# Fitting a minibinder to an archaeal editing domain

How can a small protein cover a site that mixes backbone hydrogen-bonding groups, oily side chains and charges? Each polar group it buries needs a partner to replace water, and each hydrophobic patch needs a matching shape. Here the site belongs to an archaeal threonyl-tRNA synthetase editing domain-containing protein.

Target sequence: MRFMCWHVDYVKAEPKGAGRSGVIEQGSPIDAGESLLIFANFEKKDELSKQNTVDAVTFEIQKIAAQLKVGTIVLNPFAHLFGDNASPQESAIMLSMLEKSLLDRNFTVKKMSFGIFYELELKAKGHPLSRISRSF

Starting minibinder, 73 residues: NDPSIILRMFKDPKDPSIVIIKARGDYKGESKDLVLTIPYGEEGIDSDDLYAKFLEMDPEFNKEFPDAKFEFN

A model of the two together, with the target as the first chain:
Amino acid sequence: MRFMCWHVDYVKAEPKGAGRSGVIEQGSPIDAGESLLIFANFEKKDELSKQNTVDAVTFEIQKIAAQLKVGTIVLNPFAHLFGDNASPQESAIMLSMLEKSLLDRNFTVKKMSFGIFYELELKAKGHPLSRISRSF
Amino acid sequence: NDPSIILRMFKDPKDPSIVIIKARGDYKGESKDLVLTIPYGEEGIDSDDLYAKFLEMDPEFNKEFPDAKFEFN
């Protein structure tokens, strides 16, 4: 699992049609103020230890959020072209597990639907911790 | 002090297989505009393409924010 975390003043996402035929989940618009925007990429190796991966990711997001004093998380599913990505089905499962884990810890959580294209507008902050990358 | 970034991402109205990214970075009273076009993948935008395109936005910006990189170990 890998993520890029952006500390944003705002993020707005508008679903602009389904990606491919057979997308089951419907996209909802997102309009968030100050938040951590998480570009989340689940990998094939994570499929063997989903809960452990989600717990490690949750802990790291909690640390960043506490340091930055941010209570809103926006999850954006991400794919790596040349990476060993988890299957689309497994990625969607683990993304939902992460959403639940963060909700259980009293975050406000918004999630971009897997396999849906969103038009995006954001303003990223300009401080030393405004863009953080992690690998698991 | 890191630059702020305003970013917009949308499909090309004339070719929905192309994604347009418009970004503006502001640093020390200077601003740089970047317009990128990338192929739209099956699961969304390729993170390597997005990351590589942001590294081209401002060389001084990228020196100040090494932690803004996607790192794949």

All structures and outcomes here are computed, and none is measured by experiment. In the starting model, the binder's first strand pairs with the backbone of target L120, L122 and A124. Each candidate is made from, and ranked against, the best design so far, called the baseline. Edits carry forward only when they improve on it.

## Candidate 1: Y40->L

Binder loop residue Y40 rests against target F117. Does Y40->L bind more tightly or more loosely than the baseline?

Prediction: Neither; it binds about as well. L40 has no lasting target contact and the binder shifts, so the aromatic contact seems dispensable here.

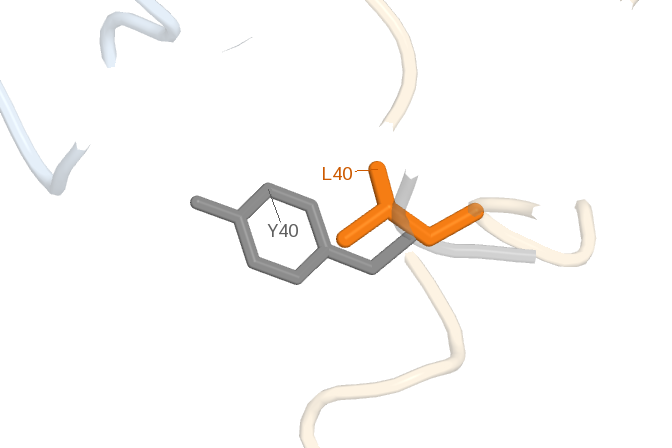
Y40->L, with the old side chain gray and the new one orange; target residues, blue in other close-ups, are too distant to draw. Each close-up shows one of several predicted models, with close polar atoms joined by dashes; the description keeps to bonds found in a majority of the models.

## Candidate 2: D2->N

Binder loop residue D2 touches target G126 and H127, sharing a backbone hydrogen bond with G126. What happens to binding with D2->N?

Prediction: It likely goes up, and this becomes the baseline. N2 hydrogen-bonds to target S130 and the H127 backbone and lies against G126 and R131. Binder D49 and Y51 gain contacts with target L81 and F39, respectively. A neutral amide can donate hydrogen bonds as well as accept them, which may suit this loop.

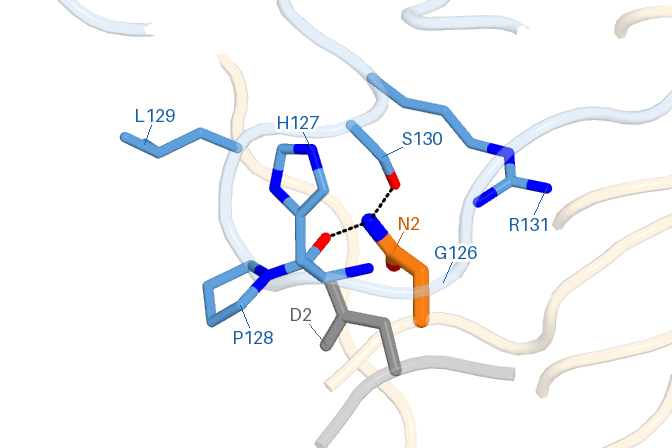
D2->N beside target residues G126 through R131.

## Candidate 3: N2->L

Binder N2 hydrogen-bonds to target H127 and S130. Would N2->L disrupt binding?

Prediction: No, binding looks undisturbed. L2 still touches target G126 and R131 and bonds to the G126 backbone, while binder S47 loses its hydrogen bond to target I116. Since leucine also serves, removing aspartate's charge may matter more than adding the amide. N2 stays.

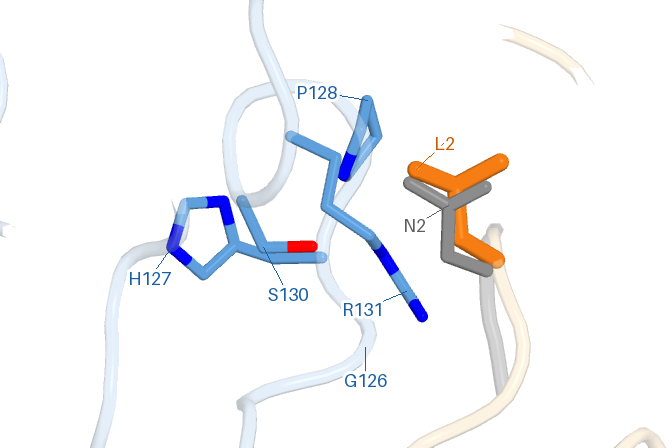
N2->L near target G126, H127, S130 and R131.

## Candidate 4: Y40->K + D46->S + Y51->K

Binder loop residues Y40 and D46 touch target F117 and R20, respectively, while helix residue Y51 nestles among target F39, N76, F78 and L120. Is this triple edit a stronger or weaker candidate?

Prediction: Far weaker, it seems. No reliable bound arrangement emerges. Placing lysines against hydrophobic surfaces is plausibly costly, but the edits' effects cannot be separated.

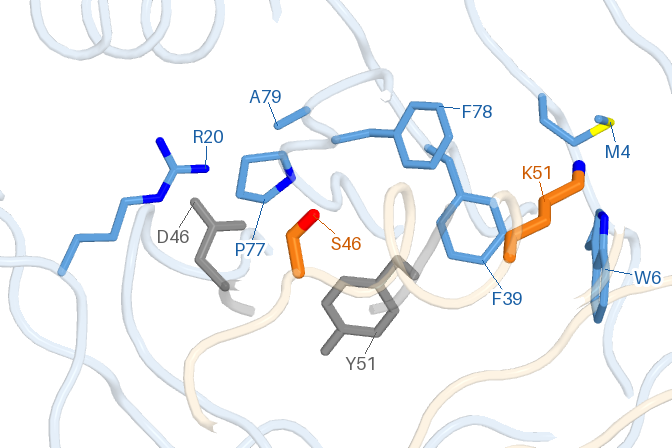
Y51->K and D46->S overlaid on the earlier pose, near target R20, F39 and F78.

## Candidate 5: V19->I

V19, on the binder's second strand, touches target F117. Does V19->I tighten or loosen binding?

Prediction: Neither; it binds about as well. I19 keeps that contact. Binder F72 gains target R131 and I132, and binder N73 bonds to the target P128 backbone, while binder D49 leaves target L81. These changes may offset one another.

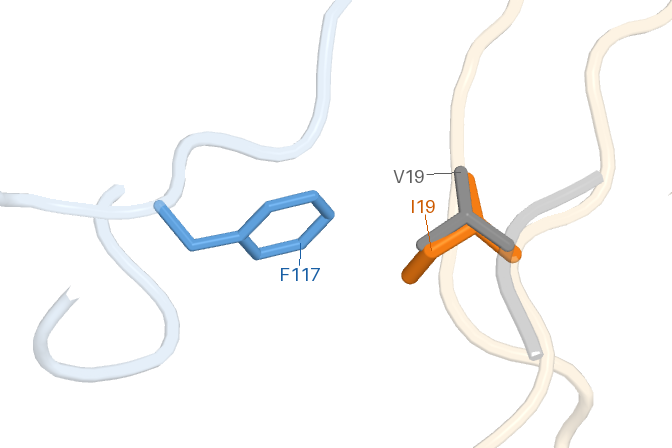
V19->I beside target F117.

## Candidate 6: F72->I

F72, in the binder's tail, has no persistent target contact in the baseline. What happens to binding with F72->I?

Prediction: It likely stays put. I72 finds no steady partner either, which probably explains the tolerance, although binder S47 loses its bond to the target I116 backbone.

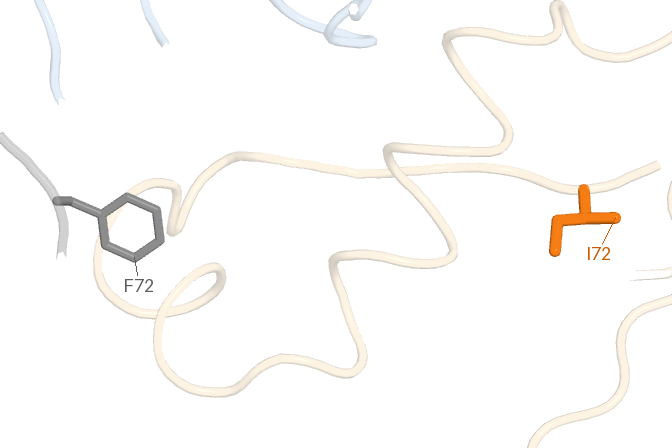
F72->I, with no target residue near enough to draw.

## Candidate 7: Y51->I

Binder Y51 sits among target F39, N76, F78 and L120. Would Y51->I disrupt binding?

Prediction: No, binding looks undisturbed. I51 retains target F39 and F78, while binder D49 leaves target L81. In this pose, a smaller hydrophobic side chain apparently suffices. Y51 stays.

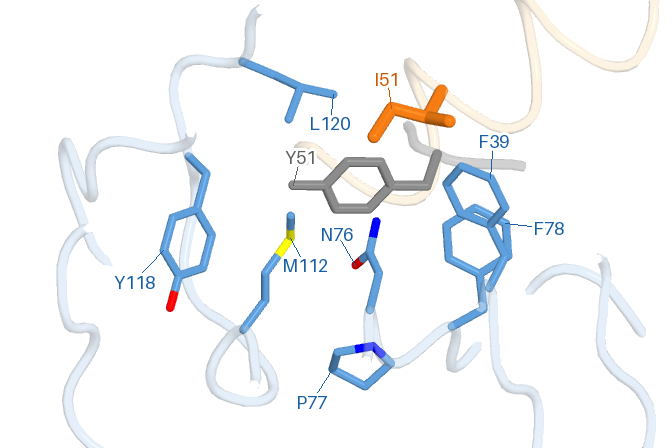
Y51->I among target F39, N76, F78 and L120.

## Candidate 8: P3->L + F10->Y + D26->S

On the binder's first strand, the P3 backbone hydrogen-bonds to target R131, and F10 touches target E119. Binder D26, on the second strand, has no steady target partner. Is this combination stronger or weaker?

Prediction: Far stronger, it seems, and all three edits enter the baseline. L3 lies against target G126 and pairs with its backbone. Binder Y10 keeps target E119, and binder S26 makes no lasting contact.

The binder settles differently: its L7 meets target W6, its R8 forms a salt bridge with target E121, and its E43 reaches target L81. Its N2 releases target G126, S130 and R131. Replacing proline supplies a backbone NH that may extend the strand pairing, though that edit is not tested alone.

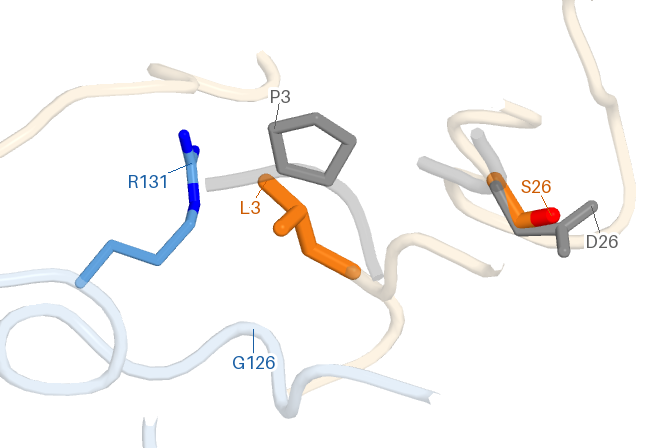
P3->L and D26->S, with target G126 and R131.

## Candidate 9: L7->I + E43->M + Y51->L

Binder strand residue L7 touches target W6 and L122, and binder loop residue E43 forms a salt bridge with target R20. Binder Y51 now touches target R2 and M4 and hydrogen-bonds to the R2 and F39 backbones. Does this candidate bind more tightly or more loosely?

Prediction: Much more loosely, unfortunately. The pose shifts. I7 preserves its contacts, M43 only grazes target R20, and L51 meets target M4, W6 and F78 without hydrogen bonds. Lost polar interactions may be responsible.

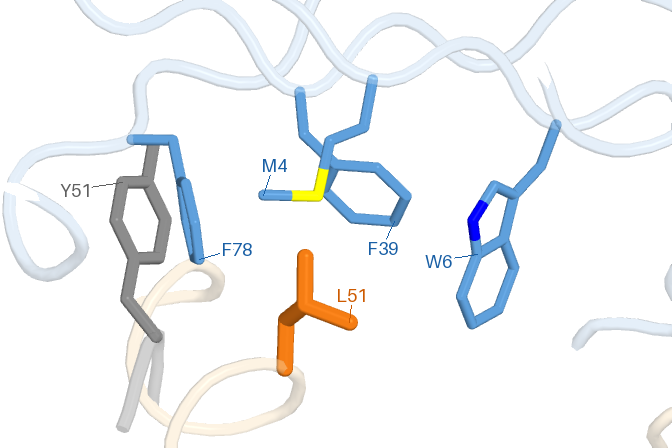
Y51->L among target M4, W6, F39 and F78.

## Candidate 10: V19->L

Binder V19 still leans on target F117. What happens to binding with V19->L?

Prediction: It likely stays put. L19 keeps target F117, while binder I45 loses it. Valine, isoleucine and leucine all seem adequate for this hydrophobic contact.

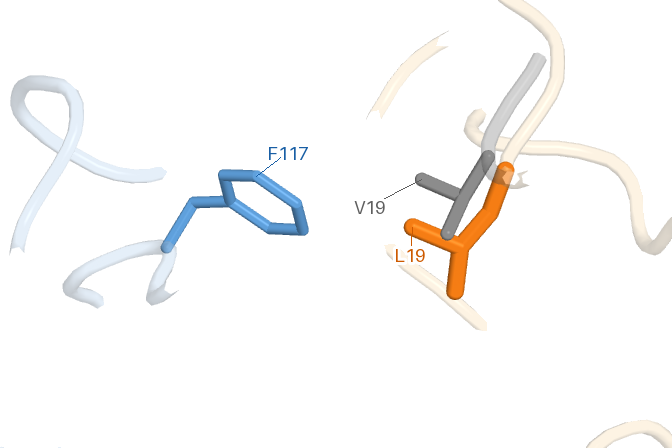
V19->L beside target F117.

## Candidate 11: I5->E

Binder strand residue I5 pairs with the target A124 backbone and rests against target R131. Would I5->E disrupt binding?

Prediction: Yes, severely, leaving no dependable model of the complex. Although glutamate could in principle pair with arginine, the cost of partly burying its charge probably outweighs any attraction.

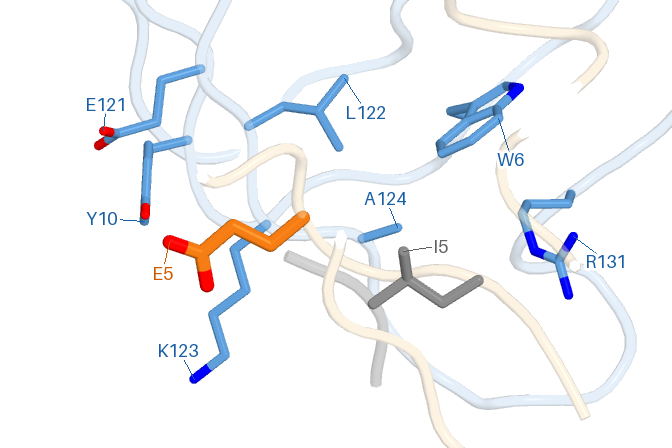
I5->E overlaid on the earlier pose, near target W6, A124 and R131.

## Candidate 12: Y10->F

Binder Y10 touches target E119. Is Y10->F, which restores the starting residue, a stronger or weaker candidate?

Prediction: Neither; it seems equivalent. F10 makes the same contact, so the hydroxyl appears unnecessary. This points to P3->L, D26->S or both as the source of candidate 8's gain. Y10 stays.

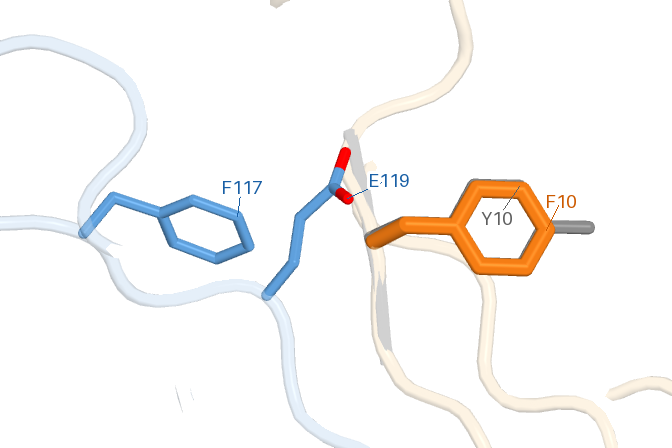
Y10->F near target F117 and E119.

## Candidate 13: I5->L + F70->Q + N73->L

Binder I5 contacts target A124 and R131. In the binder's tail, F70 grazes target R131, and N73 hydrogen-bonds to target P128, R131 and R134. Do these edits tighten or loosen binding?

Prediction: They loosen it. The binder shifts, with L5 keeping target A124 and meeting W6, Q70 lacking a steady partner, and L73 touching target F82. Losing the tail's hydrogen bonds and binder L3's pairing with target G126 may contribute.

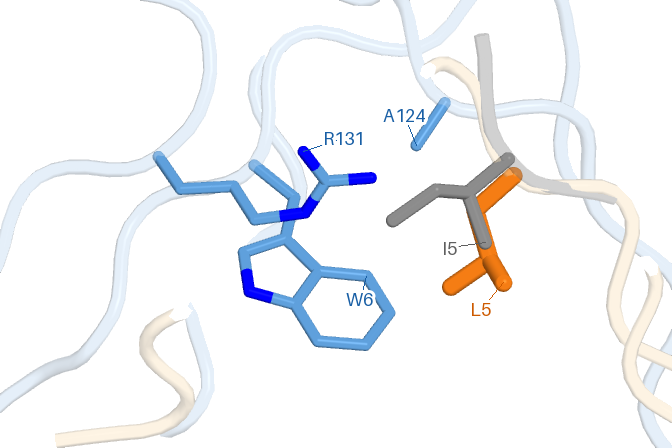
I5->L near target W6, A124 and R131.

## Candidate 14: S4->H

Binder strand residue S4 only brushes target K123, A124 and G126. What happens to binding with S4->H?

Prediction: It likely stays put. H4 settles against target K123, and binder N73 gains a backbone hydrogen bond with target S133. The contacts do not explain why no benefit follows.

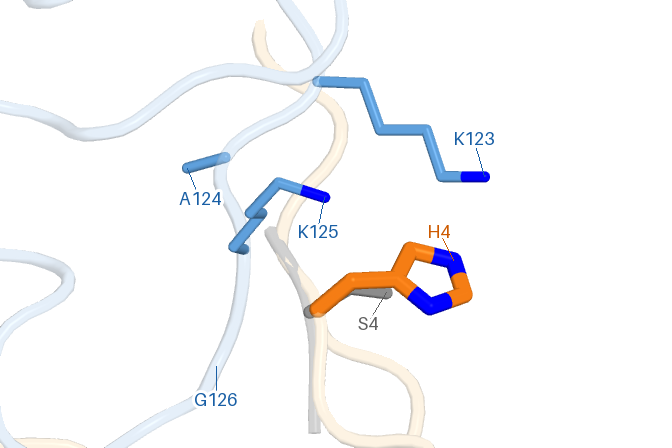
S4->H beside target K123 through G126.

## Candidate 15: Y51->K

Binder Y51 hydrogen-bonds to the target R2 and F39 backbones and touches target M4. Would Y51->K alone disrupt binding?

Prediction: Yes, binding is badly disrupted. K51 bonds instead to the target H80 and L81 backbones. Binder I45 leaves target F78, and binder N2 replaces L3 at target G126. A flexible, charged chain apparently cannot fill the ring's role.

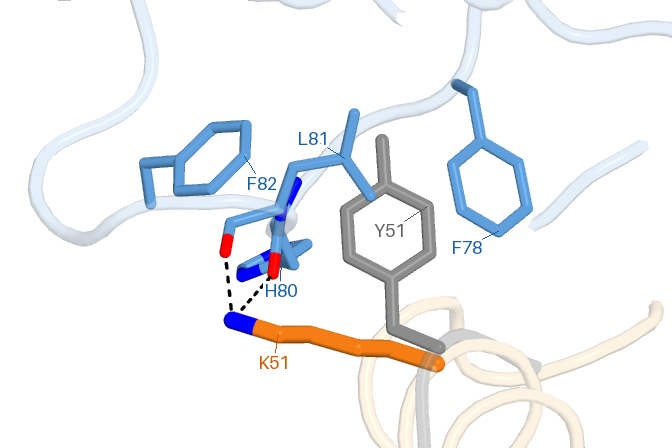
Y51->K near target F78, H80, L81 and F82.

## Candidate 16: L7->W + R8->N + Y40->T

Binder L7 touches target W6 and L122, its strand neighbour R8 forms a salt bridge with target E121, and binder Y40 meets target F117. Is this candidate stronger or weaker?

Prediction: Far weaker, it seems. The binder cannot be placed with confidence. Tryptophan may crowd the paired strands, and asparagine cannot form the salt bridge, but no single edit can be blamed.

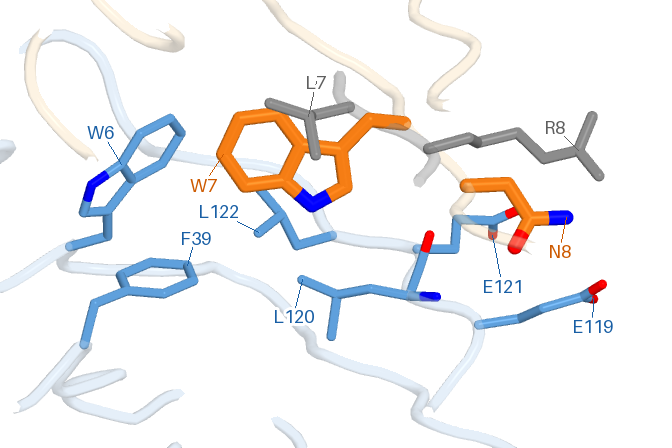
L7->W and R8->N overlaid on the earlier pose, near target W6, E121 and L122.

## Candidate 17: Y51->L

Binder Y51 combines packing against target R2 and M4 with hydrogen bonds to target backbone. Does Y51->L alone bind more tightly or more loosely?

Prediction: Much more loosely. L51 only skims target F39, binder I45 leaves target F78, and binder S47 loses its bond to target N41. Isoleucine is tolerated in candidate 7, so tyrosine's reach and hydroxyl may matter specifically in the pose adopted with candidate 8.

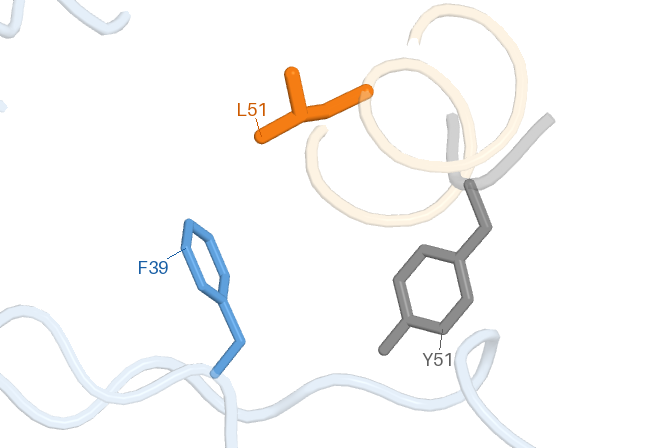
Y51->L beside target F39.

## Candidate 18: V19->I + L50->Y + E71->Y

Binder V19 touches target F117, binder helix residue L50 meets target F78, and binder tail residue E71 grazes target R131. What happens to binding when all three change?

Prediction: It likely goes down. Each new residue keeps the same partner, but binder I45 and S47 lose packing against target F78 and N41, respectively. V19->I alone is neutral on an earlier baseline, so one or both bulky tyrosines may disturb the fit.

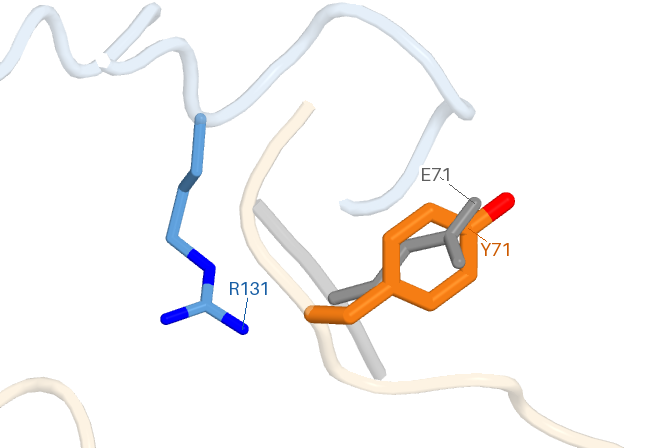
E71->Y beside target R131.

## Candidate 19: I6->Y + Y10->I + F72->I

Binder strand residues I6 and Y10 touch target K123 and E119, respectively. Binder F72 now lies against target M4, W6 and R131. Would these edits disrupt binding?

Prediction: Yes, binding weakens. Y6 moves onto target E121, which loses its salt bridge with binder R8. I10 keeps target E119, while I72 trades target W6 for I132 and S133. Losing the bridge or the aromatic contact could explain the decline.

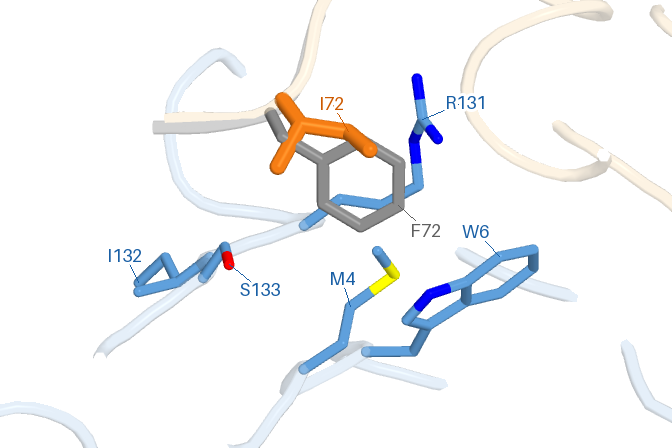
F72->I among target M4, W6, R131, I132 and S133.

## The design with D2->N + P3->L + F10->Y + D26->S

Candidate 8 ranks best overall. Its interface is modelled with confidence, and it is predicted to bind far better than the start.

Final sequence: NNLSIILRMYKDPKDPSIVIIKARGSYKGESKDLVLTIPYGEEGIDSDDLYAKFLEMDPEFNKEFPDAKFEFN

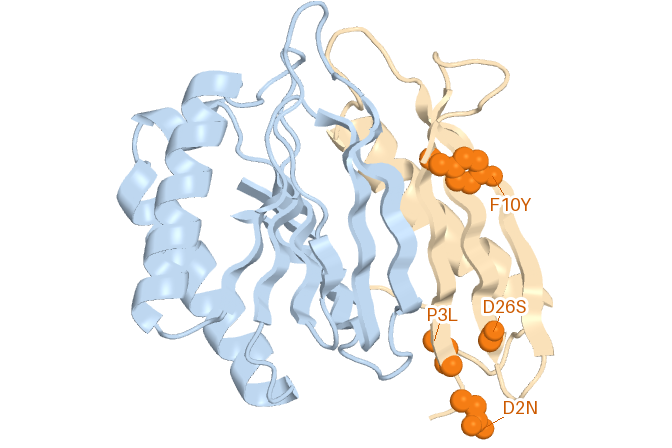
The final complex, with the target pale blue, the binder pale orange and side chains that differ from the start as orange spheres.

## What this target wants from a binder

The predictions favor a binder strand whose positions 3, 5, 7 and 9 pair with the backbone of target G126, A124, L122 and L120. The best design has aliphatic side chains at all four, with no proline at 3, and its R8 pairs with target E121. An uncharged residue at binder position 2 is preferred to aspartate, at least in the earlier pose.

On the binder's helix, the final pose favors tyrosine at 51, probably because it both packs and hydrogen-bonds. Binder F54 and F72 cover target M4 and W6, while binder E43, D48 and D58 pair with target R20, R2 and R131, and binder N73 ties down the tail. These contacts are not tested individually in that pose.

There is predicted latitude at binder positions 4 (serine or histidine), 10 (phenylalanine or tyrosine) and 19 (valine, isoleucine or leucine). The predictions argue against glutamate at 5 and against lysine or leucine at 51. Less directly, they also disfavor combinations that crowd the paired strand or give up the salt bridges or the tail's hydrogen bonds.